The target is a ParA family partition ATPase from Salinibacter ruber. Its binding site combines a helical surface, carrying both nonpolar and charged side chains, with the loops beside it.

Target sequence: MPLRAGIISAKGGSGKSTLAVNLARAIQLDGKEVAVVDTDPQRSATEWGTRQPEGYVLPVRHVNDAEGDSLYERLCAASDGVDVAVIDGSAKLDGATGAIVRASHAVLIPVQPTPMDSWGIRSVVKVVKDTGTRAGLVVSRQIVGTNLAGEVADGIEGYDLPIFDARTSQRVAYAESMFEGKTVLDVPGAKKAAREIQDIATELAQLLEAE

Starting design, a helical minibinder of 64 residues: MSEEIAKTMINQMREASDDGEAFAKLKEALGALSDEEKREFLEEIGDSDDEDVQIIVRIIRRQL

In silico complex, binder last:
């Protein structure tokens, strides 16, 4: 039976598909069979998947135009044949978030150190608490050398969910890897980005395997 | 000078909503530099220990 990890951000597009594909690659490199399940109407992970070089084998499966029970069933079916499915969840909202959370054994909620994410995060947090689904918050795309990430971590403490120790920073390596159909684990010289992703993947695996 | 230009380009990427598109724009901007300008970049910042700068250095070397 596959384990499913939902990556659900408050805002669509920016940075979440990057996190999903990088975490999936880290899990795959740890010896698991992995697929990315792309639920984003913008198809960011799917488009990334079309750019993968020959011999690069991280499957991406797109699930579109579905809500509620239909979306839930499709997410389960898209997870067939792997050990772990990483669901790239666009929190475009509404009916999709509930189905993604329901399908997930653990949910990872990326939080950027910006003032505009609080409303969308609150909505996702409410859904995971109402369902009792395991979830964690991760500070993402922090700017190196600022205290903004620490201030965001303090501000989200009130959600009463685990906050990951590991974080991601804004790094050109993420942009380069996404352009090339790769991950930071496959790009030479991206040591800091790779370490961040591996550390987050370790915490996510602990969340997935918790009983 | 070259370091300032590199950091400006990196900062502009931070505002993009799509990482792949942001990188494509970075490559295009670097490609617009003349070969002489690219060699000046490598001379000034080629030994930087900043990982973001080293990606820029690698792109410039490939374009020459």
């Amino acid at each position: 039976m596959p384990l499913r990890a939902g990556i659900i951000s408050a805002k669509g597009g920016s940075g979440k598909s990057t996190l999903a594909v990088n975490l999936a690659r880290a899990i795959q490199l740890d010896g698991k069979e992995v697929a990315v399940v792309d639920t984003d109407p913008q198809r960011s992970a799917t488009e990334w998947g079309t750019r993968q070089p020959e011999g690069y084998v991280l499957p991406v499966r797109h699930v579109n135009d579905a809500e509620g029970d239909s979306l839930y069933e499709r997410l389960c079916a898209a997870s067939d044949g792997v050990d772990v499915a990483v669901i790239d969840g666009s929190a475009k909202l509404d009916g999709a978030t509930g189905a993604i959370v329901r399908a997930s054994h653990a949910v990872l909620i990326p939080v950027q150190p910006t003032p505009m994410d609080s409303w969308g995060i609150r909505s996702v947090v409410k859904v995971v608490k109402d369902t009792g689904t395991r979830a964690g918050l991760v500070v993402s795309r922090q700017i190196v050398g600022t205290n903004l990430a620490g201030e965001v971590a303090d501000g989200i403490e009130g959600y009463d969910l685990p906050i990951f120790d590991a974080r991601t920073s804004q790094r050109v390596a993420y942009a380069e890897s996404m352009f090339e159909g790769k991950t930071v684990l496959d790009v030479p010289g991206a040591k800091k980005a790779a370490r961040e992703i591996q550390d987050i993947a370790t915490e996510l695996a602990q969340l997935l395997e918790a009983e | 000078m070259s370091e300032e230009i590199a950091k400006t380009m990196i900062n502009q990427m931070r505002e993009a909503s799509d990482d792949g598109e942001a990188f494509a724009k970075l490559k295009e901007a670097l490609g617009a530099l003349s070969d002489e300008e690219k060699r000046e970049f490598l001379e000034e910042i080629g030994d930087s220990d900043d990982e973001d700068v080293q990606i820029i250095v690698r792109i410039i070397r490939r374009q020459l």

The site includes target residues Gln170 to Phe179, along with Ser14, Thr18, Arg141 and Lys192. Every structure and binding effect here is a computer prediction, not a measurement. Each mutant is made from the best design so far and compared with it, and all substitutions are in the binder.

## Mutant 1

Problem: What is the effect of phenylalanine in place of Arg14, in helix 1?

Solution: Predicted affinity rises. Arginine touches and hydrogen-bonds to target Gln170. Phenylalanine gives up that bond but lies against target Gln170, Arg171 and Val172, keeping the backbone hydrogen bond to target Arg141. The broader packing probably outweighs the lost polar contact. Phe14 is carried forward.

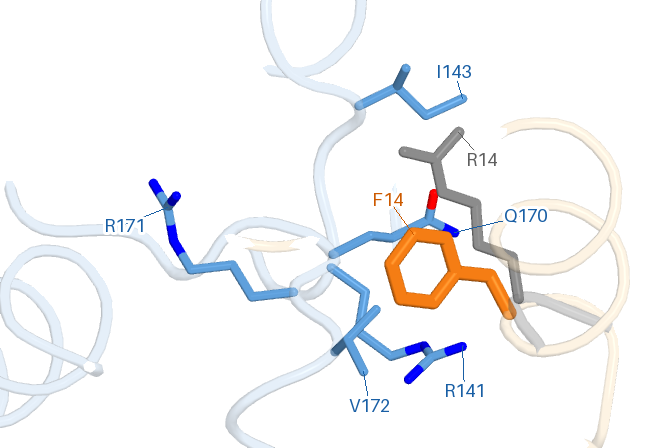
Phenylalanine (orange) in place of Arg14 (gray), with target residues including Arg141, Gln170, Arg171 and Val172 in blue. Each close-up shows one of several predicted models, with close polar atoms joined by dashes; the text follows the consensus of the predictions, so the two can differ.

## Mutant 2

Problem: What follows from asparagine in place of Ser17, in the loop after helix 1?

Solution: Predicted affinity is about the same. Both residues hydrogen-bond to target Ser14 through the backbone, which may explain the side chain's small influence. An additional bond to that residue brings no clear gain, so Ser17 stays.

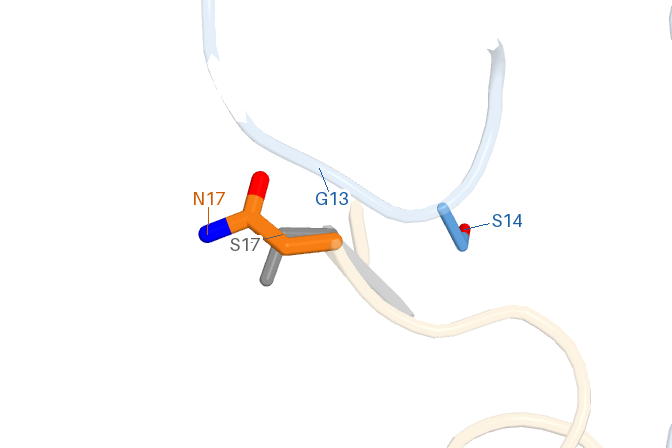
Asparagine in place of Ser17, with target Gly13 and Ser14.

## Mutant 3

Problem: How does lysine in place of Ala24, in helix 2, fare?

Solution: The predicted effect is neutral. Both side chains touch target Phe179, and lysine's longer chain apparently offers the ring no more than a methyl group does. Ala24 stays.

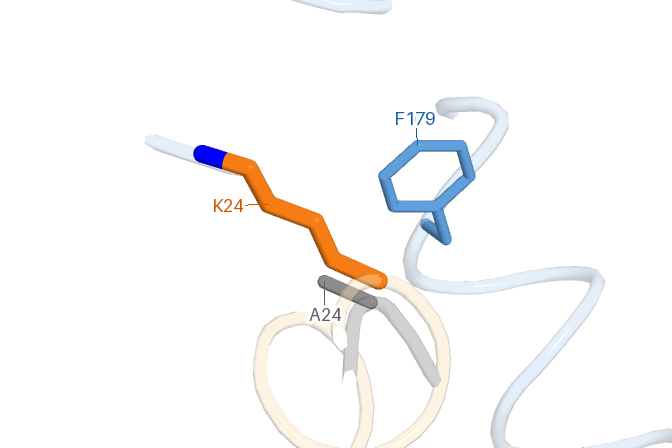
Lysine in place of Ala24, beside target Phe179.

## Mutant 4

Problem: What happens with glutamine in place of Phe14, isoleucine in place of Gly20 in helix 2, and isoleucine in place of Asp52 in helix 4?

Solution: Predicted affinity falls sharply. Beforehand, Phe14 covers target Gln170 to Val172, Gly20 grazes target Ala175, Met178 and Phe179, and Asp52 hydrogen-bonds to the backbone of target Val172. The mutant cannot be placed reliably, so its contacts are unknown. Lost packing, crowding and a lost hydrogen bond are all plausible causes. None of the substitutions is kept.

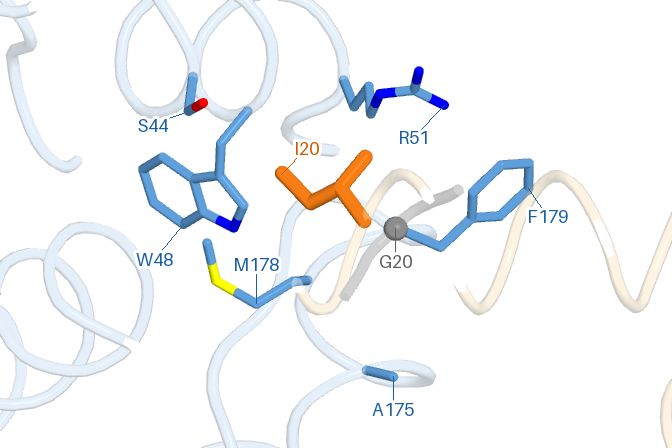
Isoleucine in place of Gly20, with target residues including Ala175, Met178 and Phe179.

## Mutant 5

Problem: What does methionine in place of Lys27, in helix 2, do?

Solution: Predicted affinity holds steady. Either residue rests against target Phe179, suggesting that lysine's hydrocarbon stem serves as well as methionine. Lys27 remains.

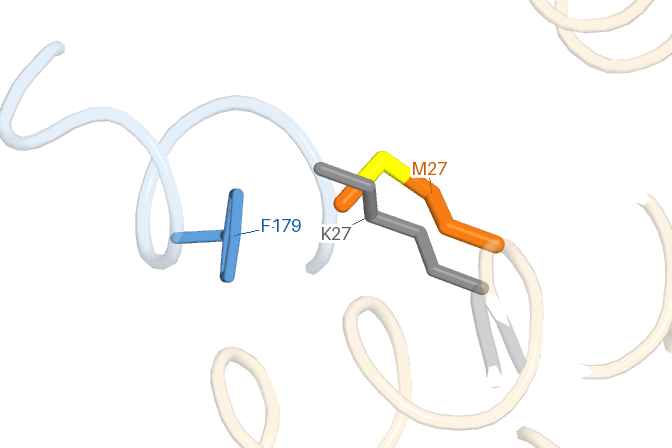
Methionine in place of Lys27, beside target Phe179.

## Mutant 6

Problem: What is the effect of phenylalanine in place of Ile55, in helix 4?

Solution: This is a far poorer predicted binder. Isoleucine sits against target Val172 and Ala173, while the ring also reaches target Glu176, Val187 and Gly189. The salt bridge to Glu176 passes from binder Arg58 to Arg62. The extra bulk may shift the helix, so that it touches more but fits less well. Ile55 stays.

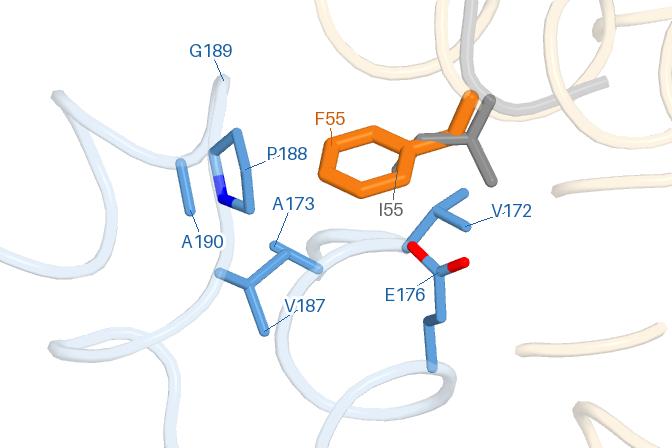
Phenylalanine in place of Ile55, with target residues including Val172, Ala173, Glu176 and Val187.

## Mutant 7

Problem: How does glutamate in place of Lys27 fare?

Solution: The predicted effect is negative. Lysine lies against target Phe179, which glutamate only brushes. Since methionine is tolerated, the likely need is a long nonpolar stretch beside the ring, which a shorter chain ending in a carboxylate supplies poorly. Lys27 is retained.

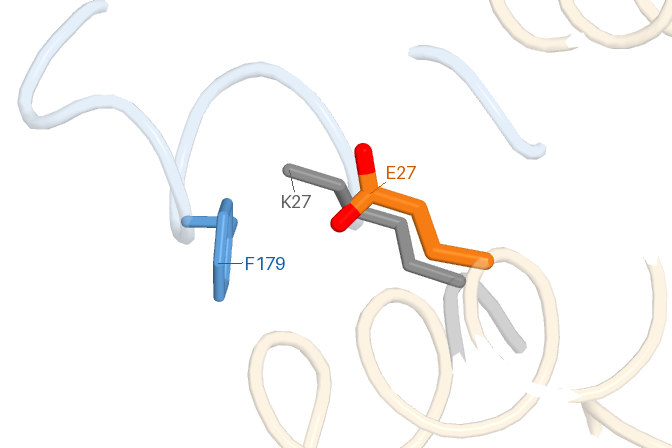
Glutamate in place of Lys27, beside target Phe179.

## Mutant 8

Problem: What follows from tyrosine in place of Asp18, in the loop after helix 1?

Solution: Predicted affinity falls. Aspartate only skims target Ser14 and Ser44. Tyrosine meets target Arg141, Gln170 and Tyr174 and hydrogen-bonds to the target backbone at Ser169 and Arg171. However, binder Asp19 loses its hydrogen bond to target Thr18, its salt bridge with Arg141 and its contact with Ala175. The ring seems to displace a useful charge pair without replacing it. Asp18 stays.

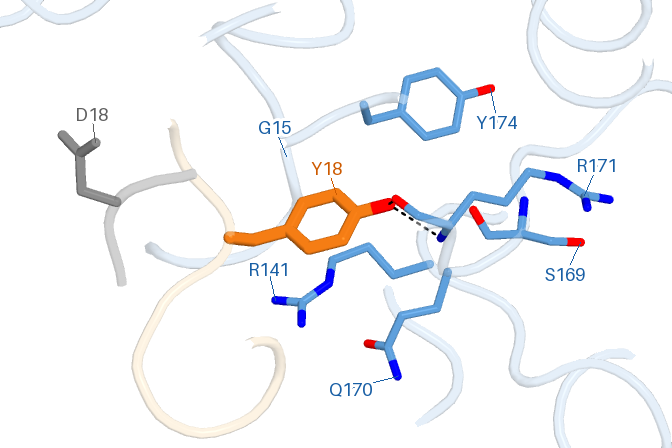
Tyrosine in place of Asp18, with the old binder laid onto the new pose near target Arg141, Ser169, Gln170, Arg171 and Tyr174.

## Mutant 9

Problem: What does methionine in place of Ile10, in helix 1, do?

Solution: There is little change in predicted affinity. Both nonpolar side chains contact target Val172, apparently about equally well. A new backbone hydrogen bond from binder Ala16 to target Ser14 makes no evident difference. Ile10 remains.

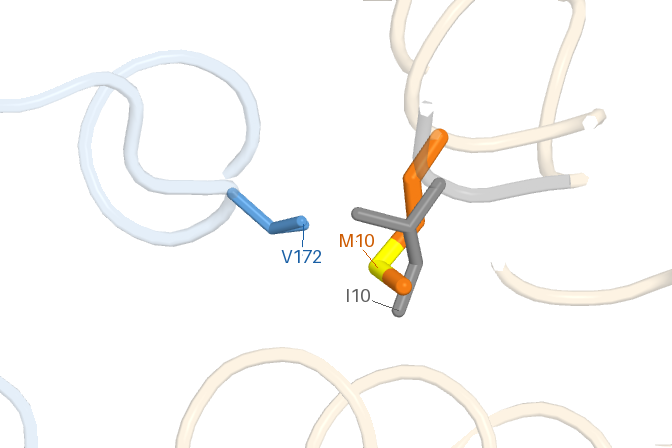
Methionine in place of Ile10, beside target Val172.

## Mutant 10

Problem: What happens with valine in place of Leu26, in helix 2?

Solution: The predicted effect is negligible. The shorter valine loses leucine's marginal contact with target Val172, while binder Ala16 gains a backbone hydrogen bond to target Ser14. These changes may be minor or may cancel. Leu26 stays.

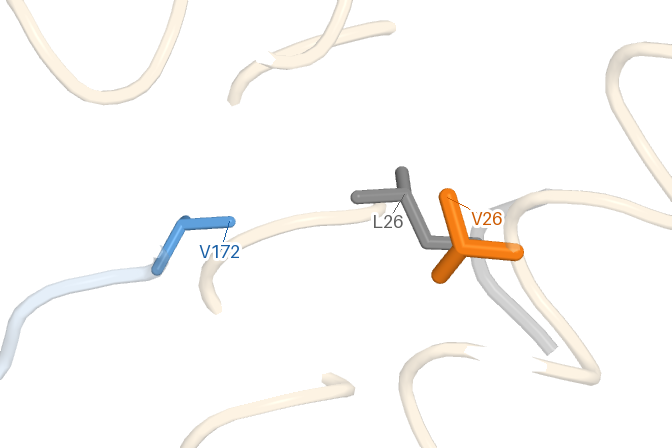
Valine in place of Leu26, near target Val172.

## Mutant 11

Problem: How does methionine in place of Ala24 fare?

Solution: It gives a comparable predicted binder. Methionine touches target Phe179, as alanine and lysine do, so extra length seems to add little here. Ala24 is retained.

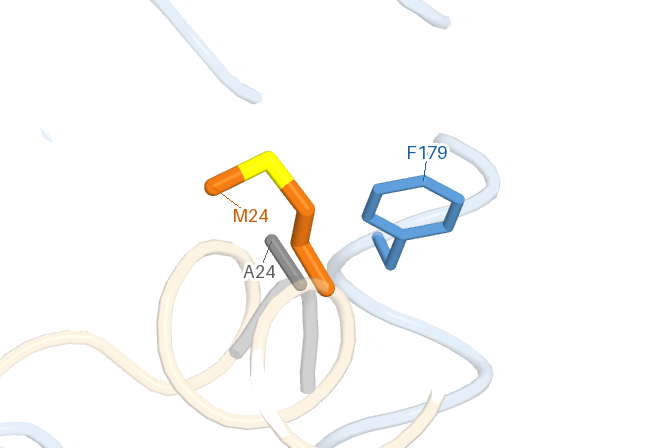
Methionine in place of Ala24, beside target Phe179.

## Mutant 12

Problem: What happens with glycine in place of Ser17 and, in helix 4, isoleucine in place of Val53 and arginine in place of Gln54?

Solution: The predicted effect is positive, though the contacts do not explain it. Position 17 loses its backbone hydrogen bond to target Ser14, and positions 53 and 54 have no lasting target contact before or after. A more flexible loop or a steadier helix could contribute, but no single substitution can be credited. All three are carried forward.

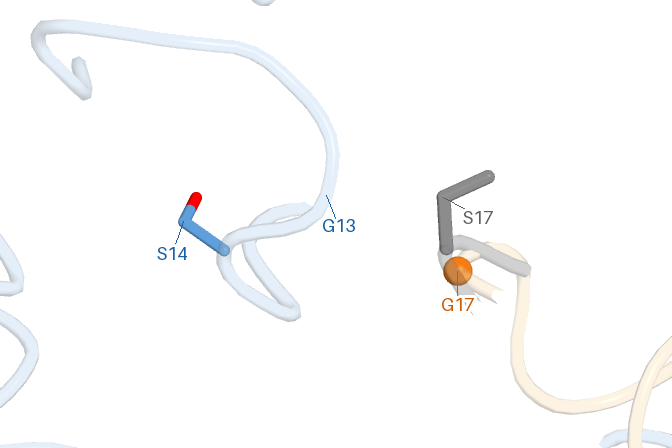
Glycine in place of Ser17, with target Gly13 and Ser14.

## Mutant 13

Problem: What is the effect of aspartate in place of Ile10?

Solution: Predicted affinity falls steeply. Isoleucine rests on target Val172, whereas aspartate makes no sustained contact. Given that methionine is tolerated, this position probably needs a nonpolar side chain to help cover the valine. Ile10 stays.

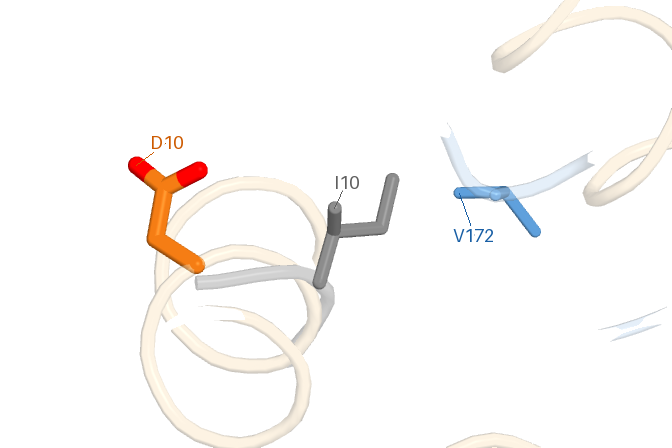
Aspartate in place of Ile10, near target Val172.

## Mutant 14

Problem: What follows from arginine in place of Phe14, restoring the starting residue?

Solution: The result is a poorer predicted binder. The backbone hydrogen bond to target Arg141 survives, but packing against target Gln170, Arg171 and Val172 disappears. Binder Ile10 and Met13 also lose contact with target Val172 and Ala175, respectively, and binder Asp18 replaces Asp19 at target Thr18. The ring therefore seems to help seat helix 1. Phe14 remains.

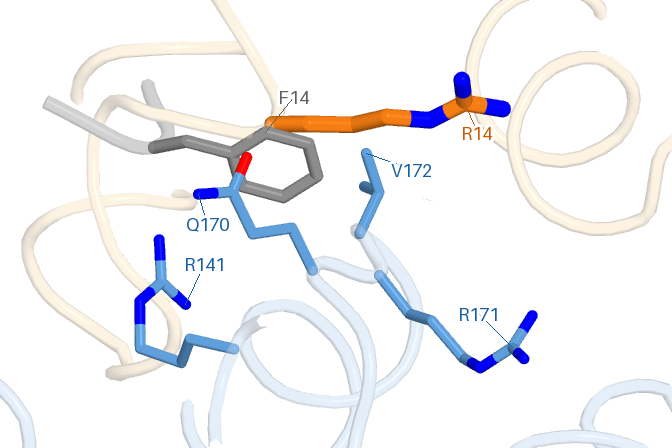
Arginine in place of Phe14, with target Arg141, Gln170, Arg171 and Val172.

## Mutant 15

Problem: What does aspartate in place of Ala29, in helix 2, do?

Solution: It makes a better predicted binder. Neither residue consistently touches the target, so the effect is presumably indirect. Binder Asp18 now lies against target Thr18 and Arg141 and forms a salt bridge with the latter, while binder Asp19 releases both, along with target Ala175. The contacts do not show why this exchange occurs or whether it causes the gain. Asp29 is carried forward.

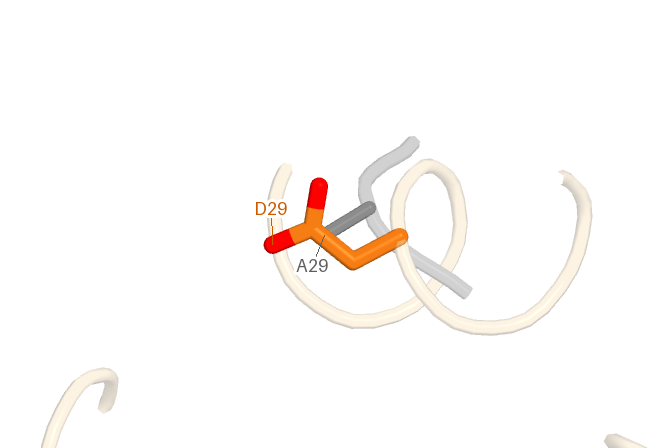
Aspartate in place of Ala29, with no target residue close enough to be drawn.

## Mutant 16

Problem: How does aspartate in place of Phe23, in helix 2, fare?

Solution: The predicted effect is strongly negative. Phenylalanine spans target Val172, Ala175, Glu176 and Phe179, but aspartate reaches only Ala175 and Phe179. Binder Met13 also leaves target Ala175, and the loop contacts revert from binder Asp18 to Asp19. Losing a broad nonpolar surface and adding negative charge near target Glu176 probably both cost. Phe23 stays.

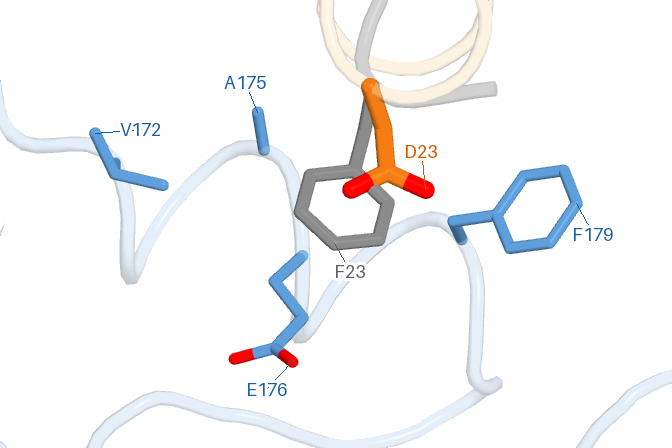
Aspartate in place of Phe23, with target Val172, Ala175, Glu176 and Phe179.

## Mutant 17

Problem: What does valine in place of Leu26 do in the best design so far?

Solution: Predicted affinity falls. The faint contact with target Val172 is lost again, and binder Asp18 gains contact with target Tyr174 and a backbone hydrogen bond to Ala175. The same substitution is neutral in mutant 10, so its effect may depend on the surrounding sequence, although the contacts give no clear reason. Leu26 is retained.

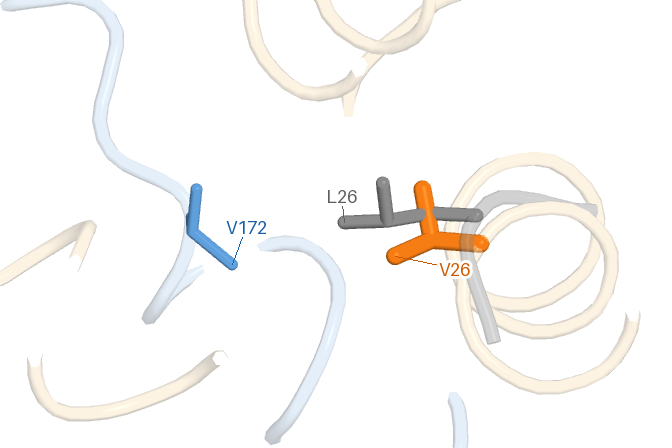
Valine in place of Leu26, with target Val172.

## Mutant 18

Problem: What happens with alanine in place of Gly20, glutamate in place of Asp52 and valine in place of Ile55?

Solution: Predicted affinity falls a long way. Ala20 rests against target Met178, which glycine only grazes. Glu52 preserves aspartate's contacts with target Arg171 and Val172, while Val55 keeps target Val172 but loses Ala173. Binder Asp19 takes over from Asp18 at target Thr18 and Arg141. Small size changes may upset a close fit, but their separate effects are unknown. None is kept.

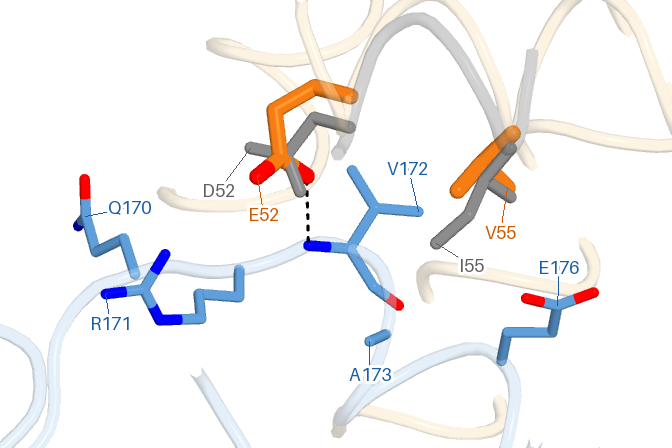
Glutamate in place of Asp52 and valine in place of Ile55, with target residues including Arg171, Val172 and Ala173.

## The resulting design

The best design overall is mutant 15, a far better predicted binder than the start, with a confidently modelled interface. It carries the new residues Phe14, Gly17, Asp29, Ile53 and Arg54.

Final sequence: MSEEIAKTMINQMFEAGDDGEAFAKLKEDLGALSDEEKREFLEEIGDSDDEDIRIIVRIIRRQL

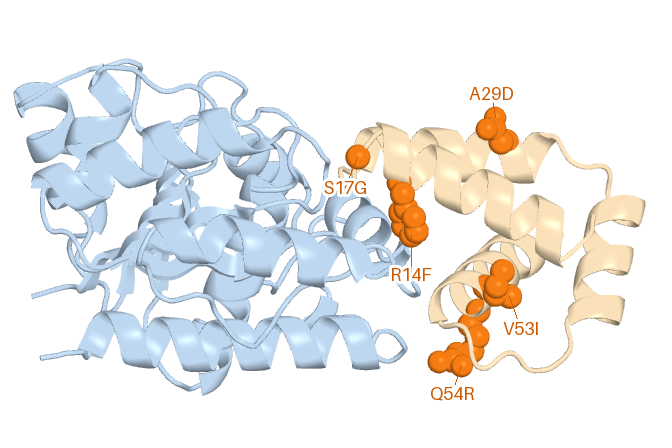
The final complex, with the target in pale blue, the binder in pale orange and the side chains that differ from the start as orange spheres.

## What this target wants from a binder

The predictions favor nonpolar side chains surrounding target Val172: isoleucine or methionine at binder position 10, Met13, phenylalanine at 14 and 23, and isoleucine at 55. Beside target Phe179 there is more freedom, with alanine, lysine or methionine accepted at binder position 24, and lysine or methionine at 27.

Polar contacts border this patch in the favored model. Binder Asp18 pairs with target Arg141 and Thr18, binder Arg58 pairs with target Glu176, and binder Glu51 and Asp52 hydrogen-bond to the target backbone around Lys192 and at Val172, respectively. Positions outside the interface can also matter, as Asp29 shows.

The predictions disfavor acidic residues at binder positions 10, 23 and 27, arginine at 14, and bulky rings at 18 and 55, even though those rings add contacts. They also favor keeping Leu26 and, less certainly, Gly20 and Asp52, which are changed only alongside other residues.